Side-chain replacements in a nanobody against a bacterial PH domain-containing protein

The starting design was a nanobody of 115 residues, modelled against the strands and adjoining loops of a bacterial PH domain-containing protein. All structures and binding outcomes described here were computed rather than measured.

Target sequence: MAKLDLREGEELIEQAAVSHVKKVLIMPQANPGNLFVTNQRVVFRPTQGRPSSQFEYELSDLRSFSVGMASTITLHTKSGEEHKITGMFNKKLISALEKAGLAQE

Starting design: QLQLVESGGGLVQAGGSMRLSCAASRNIEFSLVGWHRQAPGKQRELVAKILLDEIMYADSVKGRFTISRDNTKNTVYLQMNSLKVEDTAVYYCAAADVDEEADYWGQGTQVTVSS

Residues are numbered sequentially along each chain, not by an antibody scheme. The binder's Leu32, Ala94, Ala96, Asp103 and Trp105 gathered around target Met69, while its Leu46, Lys49 and Met56 met target Met88. Binder Phe30, Leu51, Leu52 and Val98 covered a nonpolar patch formed by target Val21, Met27 and Pro28. Each step was compared with the parent sequence, meaning the best design up to that point.

The first step made the replacement G34M, and predicted binding was weaker than for the parent sequence. Binder Gly34, in CDR1, had only grazed target Met69, and there may have been no room for a long side chain. The variant could not be placed reliably on the target, so its contacts were unknown.

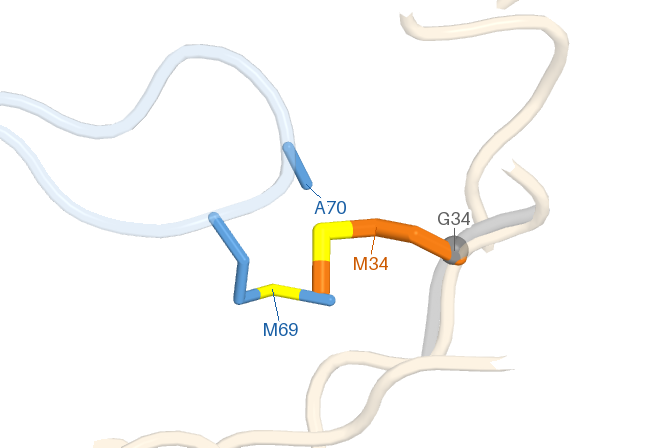
G34M laid onto the parent's pose near target Met69 and Ala70, with the old side chain gray, the new one orange and target residues blue. Each close-up shows one of several predicted models, with close polar atoms joined by dashes; the description keeps to bonds found in a majority of the models.

After E54Y, the binder likely bound more loosely. Its Glu54, in CDR2, had formed a hydrogen bond with target Ser19. No dependable model of the new complex emerged, but a bulky ring would probably struggle to put its hydroxyl where the carboxylate had been.

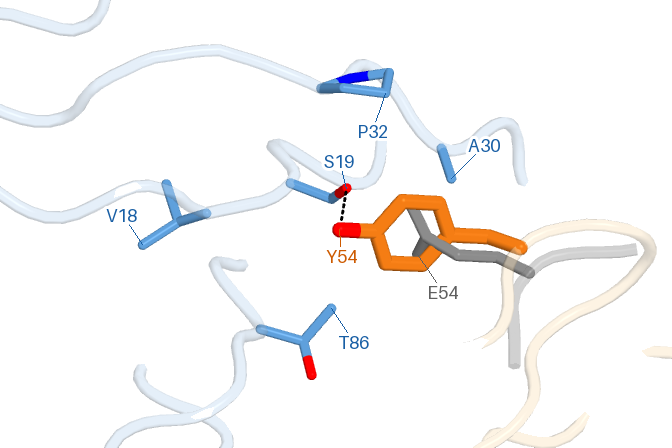
E54Y with target Ser19, Ala30, Pro32 and Thr86.

The prediction for L51I was that it weakened binding. Binder Leu51, in CDR2, had rested against target Val21 and Pro28, whereas the variant's position was uncertain. Isoleucine matches leucine in size but branches closer to the backbone, which suggested that this site was sensitive to shape.

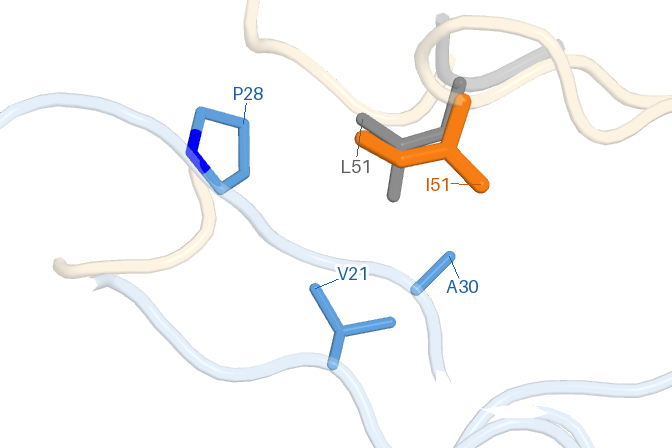
L51I with target Val21, Pro28 and Ala30.

In the next step, L51Y and V98Q together lowered predicted binding. Binder Leu51 and the CDR3 residue Val98 had both touched target Val21 and Pro28. Larger, more polar side chains may have suited that patch poorly, but the variant had no clear placement and the two effects could not be separated.

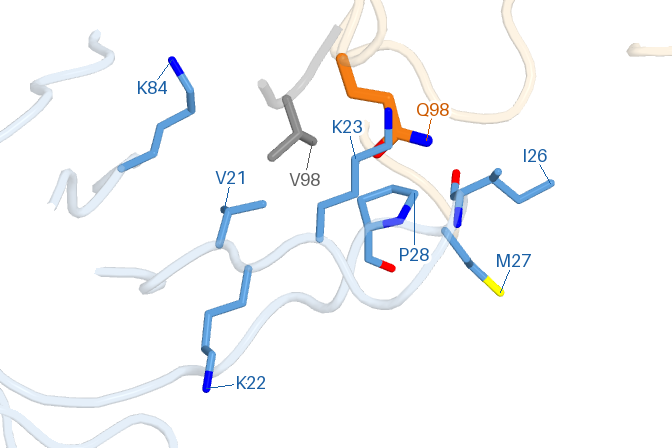
V98Q laid onto the parent's pose near target Val21, Lys23, Pro28 and Lys84.

Computed binding for the D103T variant was lower than for the parent sequence. Binder Asp103, in CDR3, had lain against target Met69 and hydrogen-bonded to its backbone. The new contacts were unresolved, though threonine's branched, neutral side chain plausibly could not reproduce that bond.

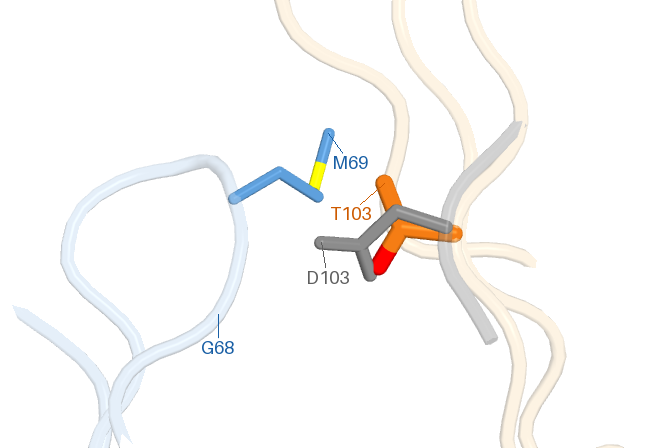
D103T laid onto the parent's pose beside target Gly68 and Met69.

After Y57E, the binder was expected to hold more loosely. Its Tyr57, in CDR2, had made only glancing contact with target Met88, and the variant gave no trustworthy complex. The contacts did not explain this loss.

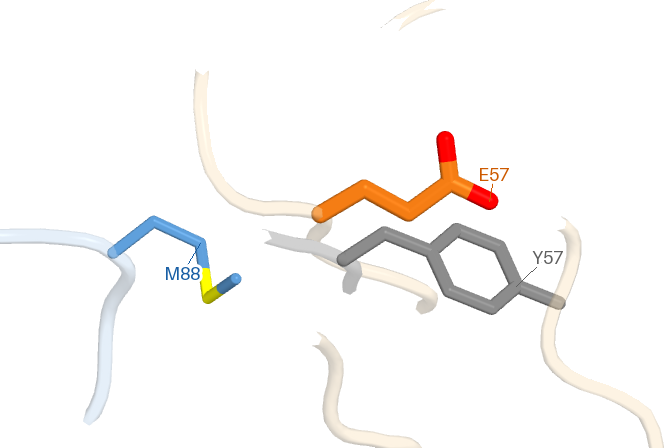
Y57E beside target Met88.

L51S was predicted to weaken binding greatly. Serine is small and polar, so it probably gave up most of the packing that binder Leu51 had supplied against target Val21 and Pro28, although its position could not be established. The milder loss with isoleucine, which retained the nonpolar bulk, agreed with this reading.

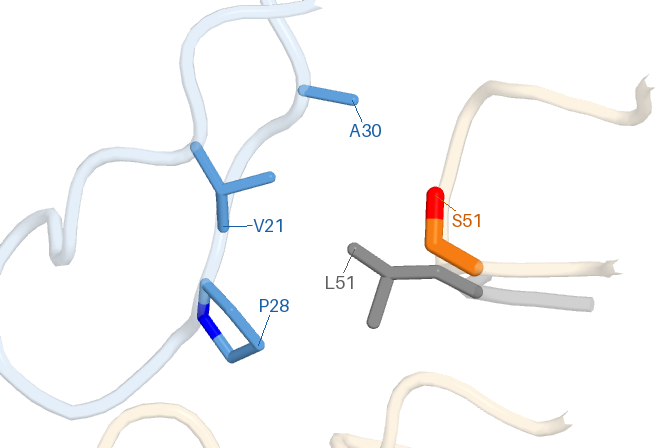
L51S with target Val21, Pro28 and Ala30.

On its own, L51Y sharply lowered modelled binding and left the binder without a convincing placement. Tyrosine may have been too large for the space leucine filled beside target Val21 and Pro28. Smaller, larger and differently branched residues had now all fared worse than binder Leu51, implying a close fit. The contacts did not show why the loss had been milder alongside V98Q. The starting design remained the parent sequence.

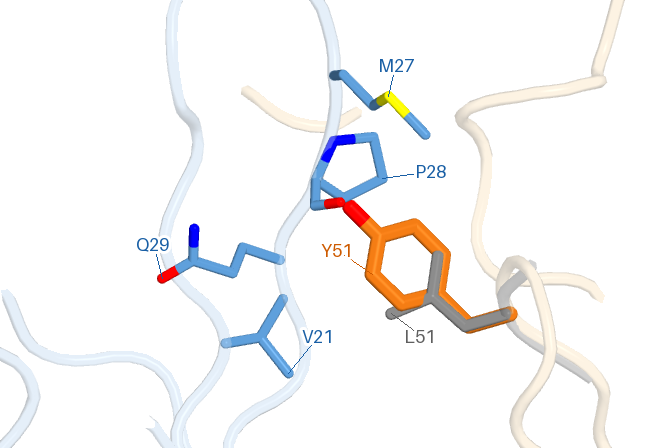
L51Y laid onto the parent's pose near target Val21, Met27, Pro28 and Gln29.

Predicted binding for the variant with M56N and V98I was higher than for the parent sequence. In CDR2, binder Met56 had touched target Gly87 and Met88, and Asn56 kept only the Met88 contact. In CDR3, binder Ile98 stayed against target Val21 but exchanged target Pro28 for Lys84, whose long hydrocarbon stem can pack with nonpolar groups. Binder Lys49 also lost its hydrogen bond to the backbone of target Ala70. Better packing by isoleucine may have outweighed these losses, but neither replacement was tested alone. Both were carried forward into the new parent sequence.

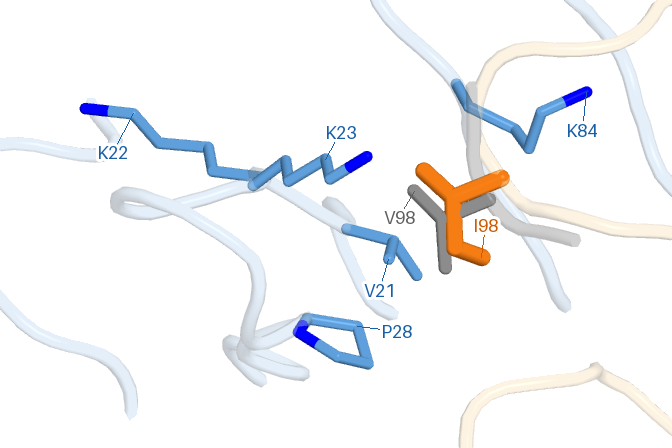
V98I with target Val21, Lys23, Pro28 and Lys84.

After A95S, the binder likely bound much as before. Its residue 95, in CDR3, only brushed target Met69 as either alanine or serine, so the added hydroxyl apparently had little to offer. The replacement was not kept.

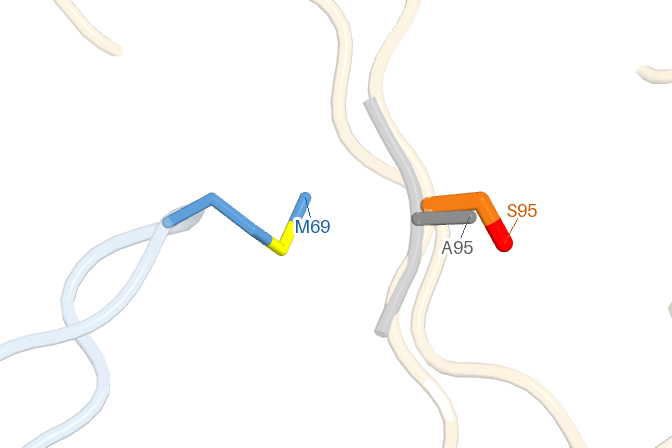
A95S beside target Met69.

The prediction for A58L was that it left binding about the same. Binder Ala58, in CDR2, lay at the fringe of target Met88, and the larger leucine made no more substantial contact. Extra nonpolar surface generally helps only when it becomes buried, and the parent sequence kept alanine.

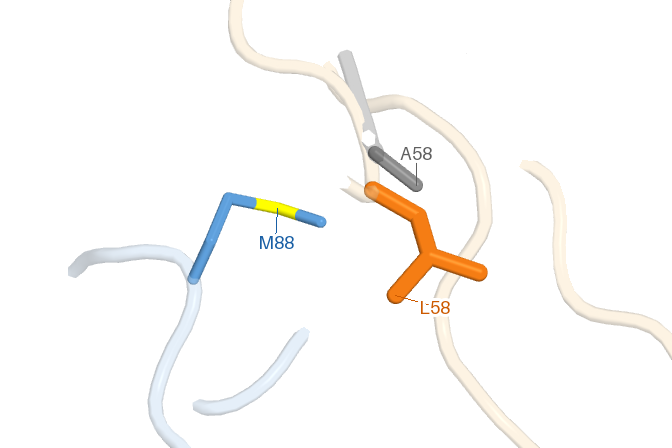
A58L beside target Met88.

In the following step, Y57F kept computed binding steady and was not adopted. Both rings at binder position 57 just skimmed target Met88. Since glutamate had fared worse there, the hydroxyl seemed dispensable, while the ring perhaps supported the binder's own structure.

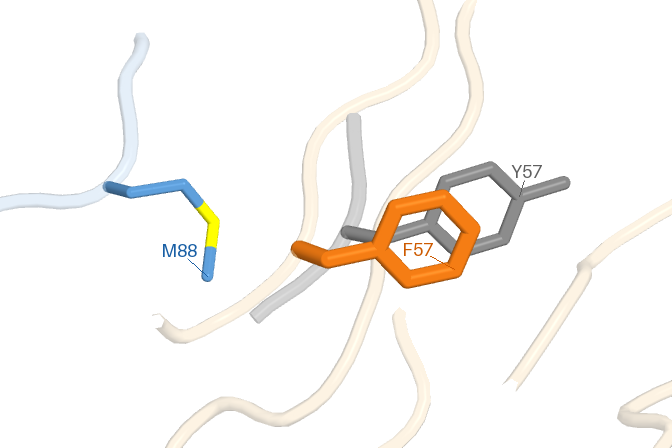
Y57F beside target Met88.

Modelled binding for the N56V variant was far lower than for the parent sequence. Binder Asn56 had leaned on target Met88, and the variant could not be positioned with any certainty. Both methionine and asparagine had been accommodated here, so polarity alone was an unlikely explanation. Valine's branch next to the backbone may have crowded the site or altered CDR2.

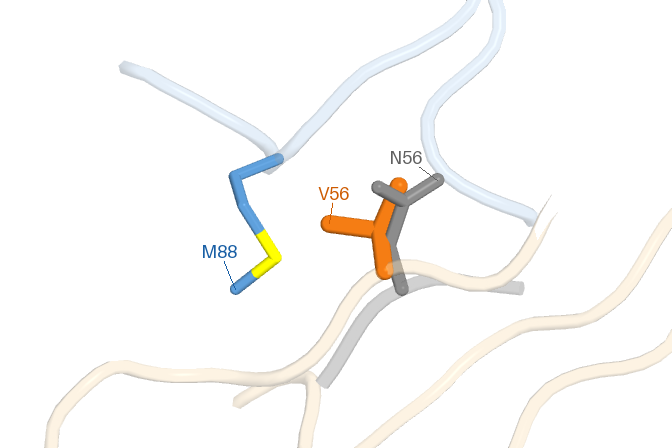
N56V beside target Met88.

After L32F and K49S, the binder likely bound much more loosely. Its Leu32, in CDR1, had contacted target Met69 and Ala70. Its Lys49, in CDR2, had stretched along target Ala70 and Gly87 and hydrogen-bonded to target Thr86. Phenylalanine might have crowded the target loop, and serine was probably too short to replace lysine. With no reliable structure and two simultaneous changes, the loss could not be assigned to either.

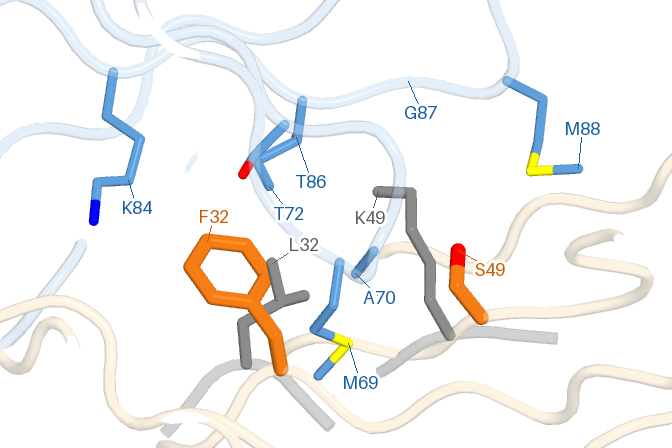
L32F and K49S with target Met69, Ala70, Thr86, Gly87 and Met88.

V33M with I98E was predicted to weaken binding severely, and the arrangement of the complex became uncertain. Binder Val33, in CDR1, had scarcely reached target Met69, while binder Ile98 had sat against target Val21 and Lys84. Glutamate could in principle pair with that lysine, but it would also bring a charge onto a nonpolar surface. This reading fitted the earlier loss involving glutamine at position 98, although a second replacement clouded both cases.

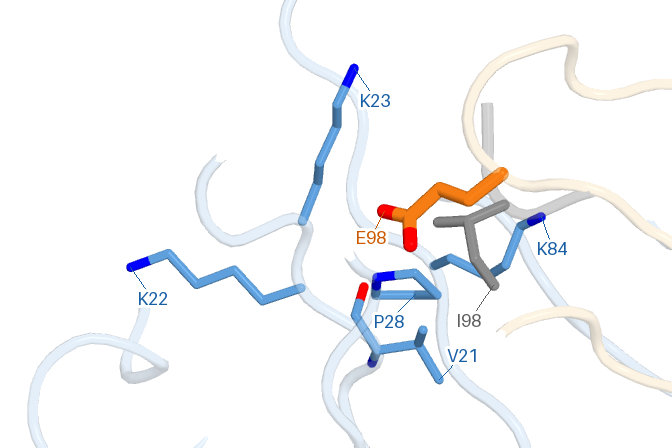
I98E with target Val21, Lys23, Pro28 and Lys84.

Next, E101Q held predicted binding roughly level. Binder Glu101, in CDR3, had been close to the likewise negative target Glu82, and the neutral Gln101 made only marginal contact with it. Any repulsion had probably been mild, perhaps because water screened it. The parent sequence retained Glu101.

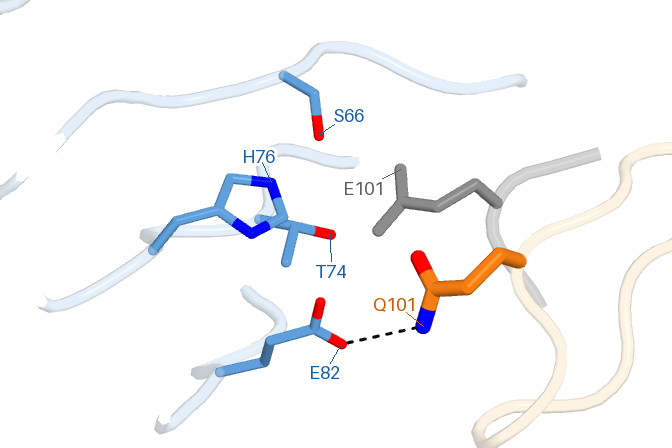
E101Q with target Ser66, Thr74, His76 and Glu82.

Computed binding for the D103E variant was higher than for the parent sequence. Binder Glu103 preserved aspartate's packing against target Met69 and its hydrogen bond to that residue's backbone, and it added contact with target Gly68. Taken with the loss for threonine, this suggested that the site favored a carboxylate and that one more methylene group improved its reach. D103E joined the parent sequence.

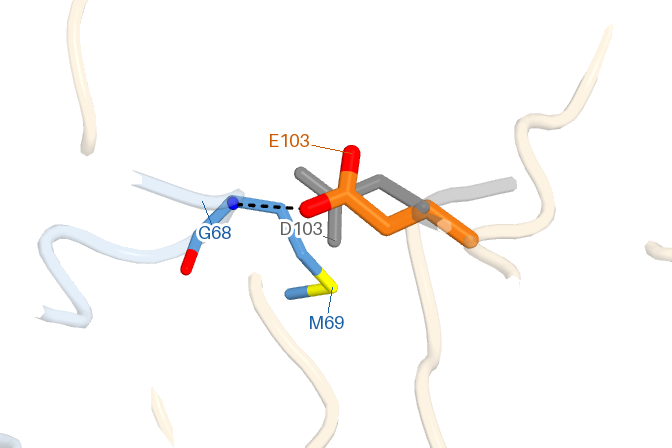
D103E beside target Gly68 and Met69.

After L52P, the binder was predicted to bind much more tightly. Its Leu52, in CDR2, had touched target Pro28, whereas Pro52 lay against both target Met27 and Pro28. The neighboring binder Asp53 also gained packing against target Ala30 and a hydrogen bond to its backbone. Proline restricts backbone rotation, so it may have held CDR2 in a shape that matched the target strand. The replacement was kept.

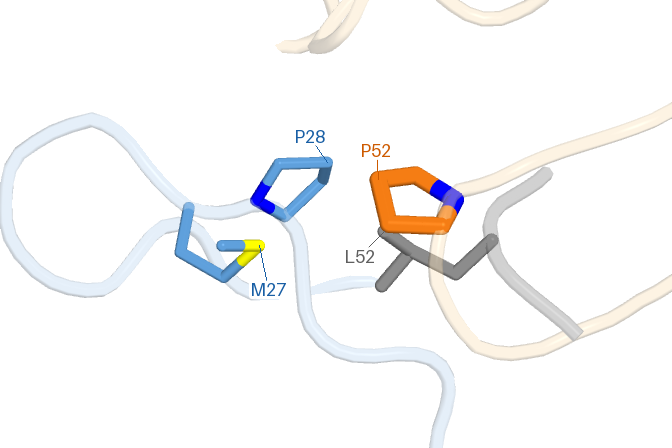
L52P beside target Met27 and Pro28.

The best design overall carried L52P, M56N, V98I and D103E. Its predicted binding was far stronger than that of the starting design, and its interface was modelled with confidence.

Final design: QLQLVESGGGLVQAGGSMRLSCAASRNIEFSLVGWHRQAPGKQRELVAKILPDEINYADSVKGRFTISRDNTKNTVYLQMNSLKVEDTAVYYCAAADIDEEAEYWGQGTQVTVSS

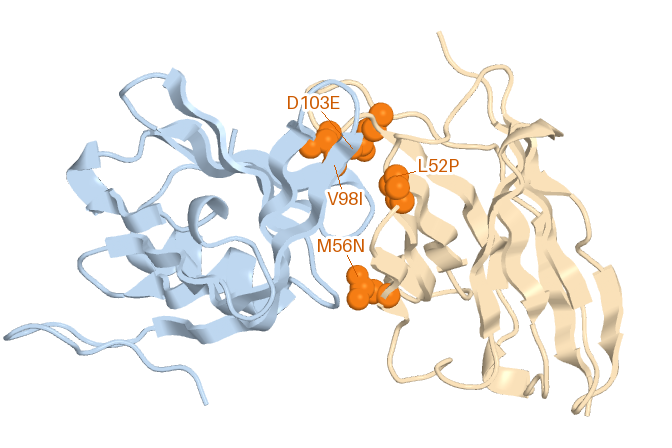
The whole final complex, with the target pale blue, the binder pale orange and the side chains that differ from the start as orange spheres.

Taken together, the predictions favored a binder that enclosed target Met69 and Ala70 while covering the nonpolar patch at target Val21, Met27 and Pro28. At the first site, binder Leu32, His36, Ala94, Ala96 and Trp105 supplied packing, and binder His36 and Glu103 hydrogen-bonded to the target backbone, with the longer carboxylate preferred at 103. At the second, alongside binder Phe30, the favored side chains were leucine at 51, proline at 52 and a branched nonpolar residue at 98. Polar links completed the interface, running from binder Lys49 to target Thr86, binder Asp53 to target Ala30, binder Glu54 to target Ser19, and binder Asp99 to target Lys23. Binder Leu46, Lys49 and Asn56 covered target Met88.

The predictions argued against changing the size or branching of binder Leu51, and against methionine at 34, tyrosine at 54, valine at 56, glutamate at 57 and threonine at 103. Paired replacements cautioned, less directly, against a polar residue at 98, a ring at 32 and a short side chain at 49. The peripheral changes A95S, A58L, Y57F and E101Q made little difference, and the predicted gains came from refining positions that already lay against the target.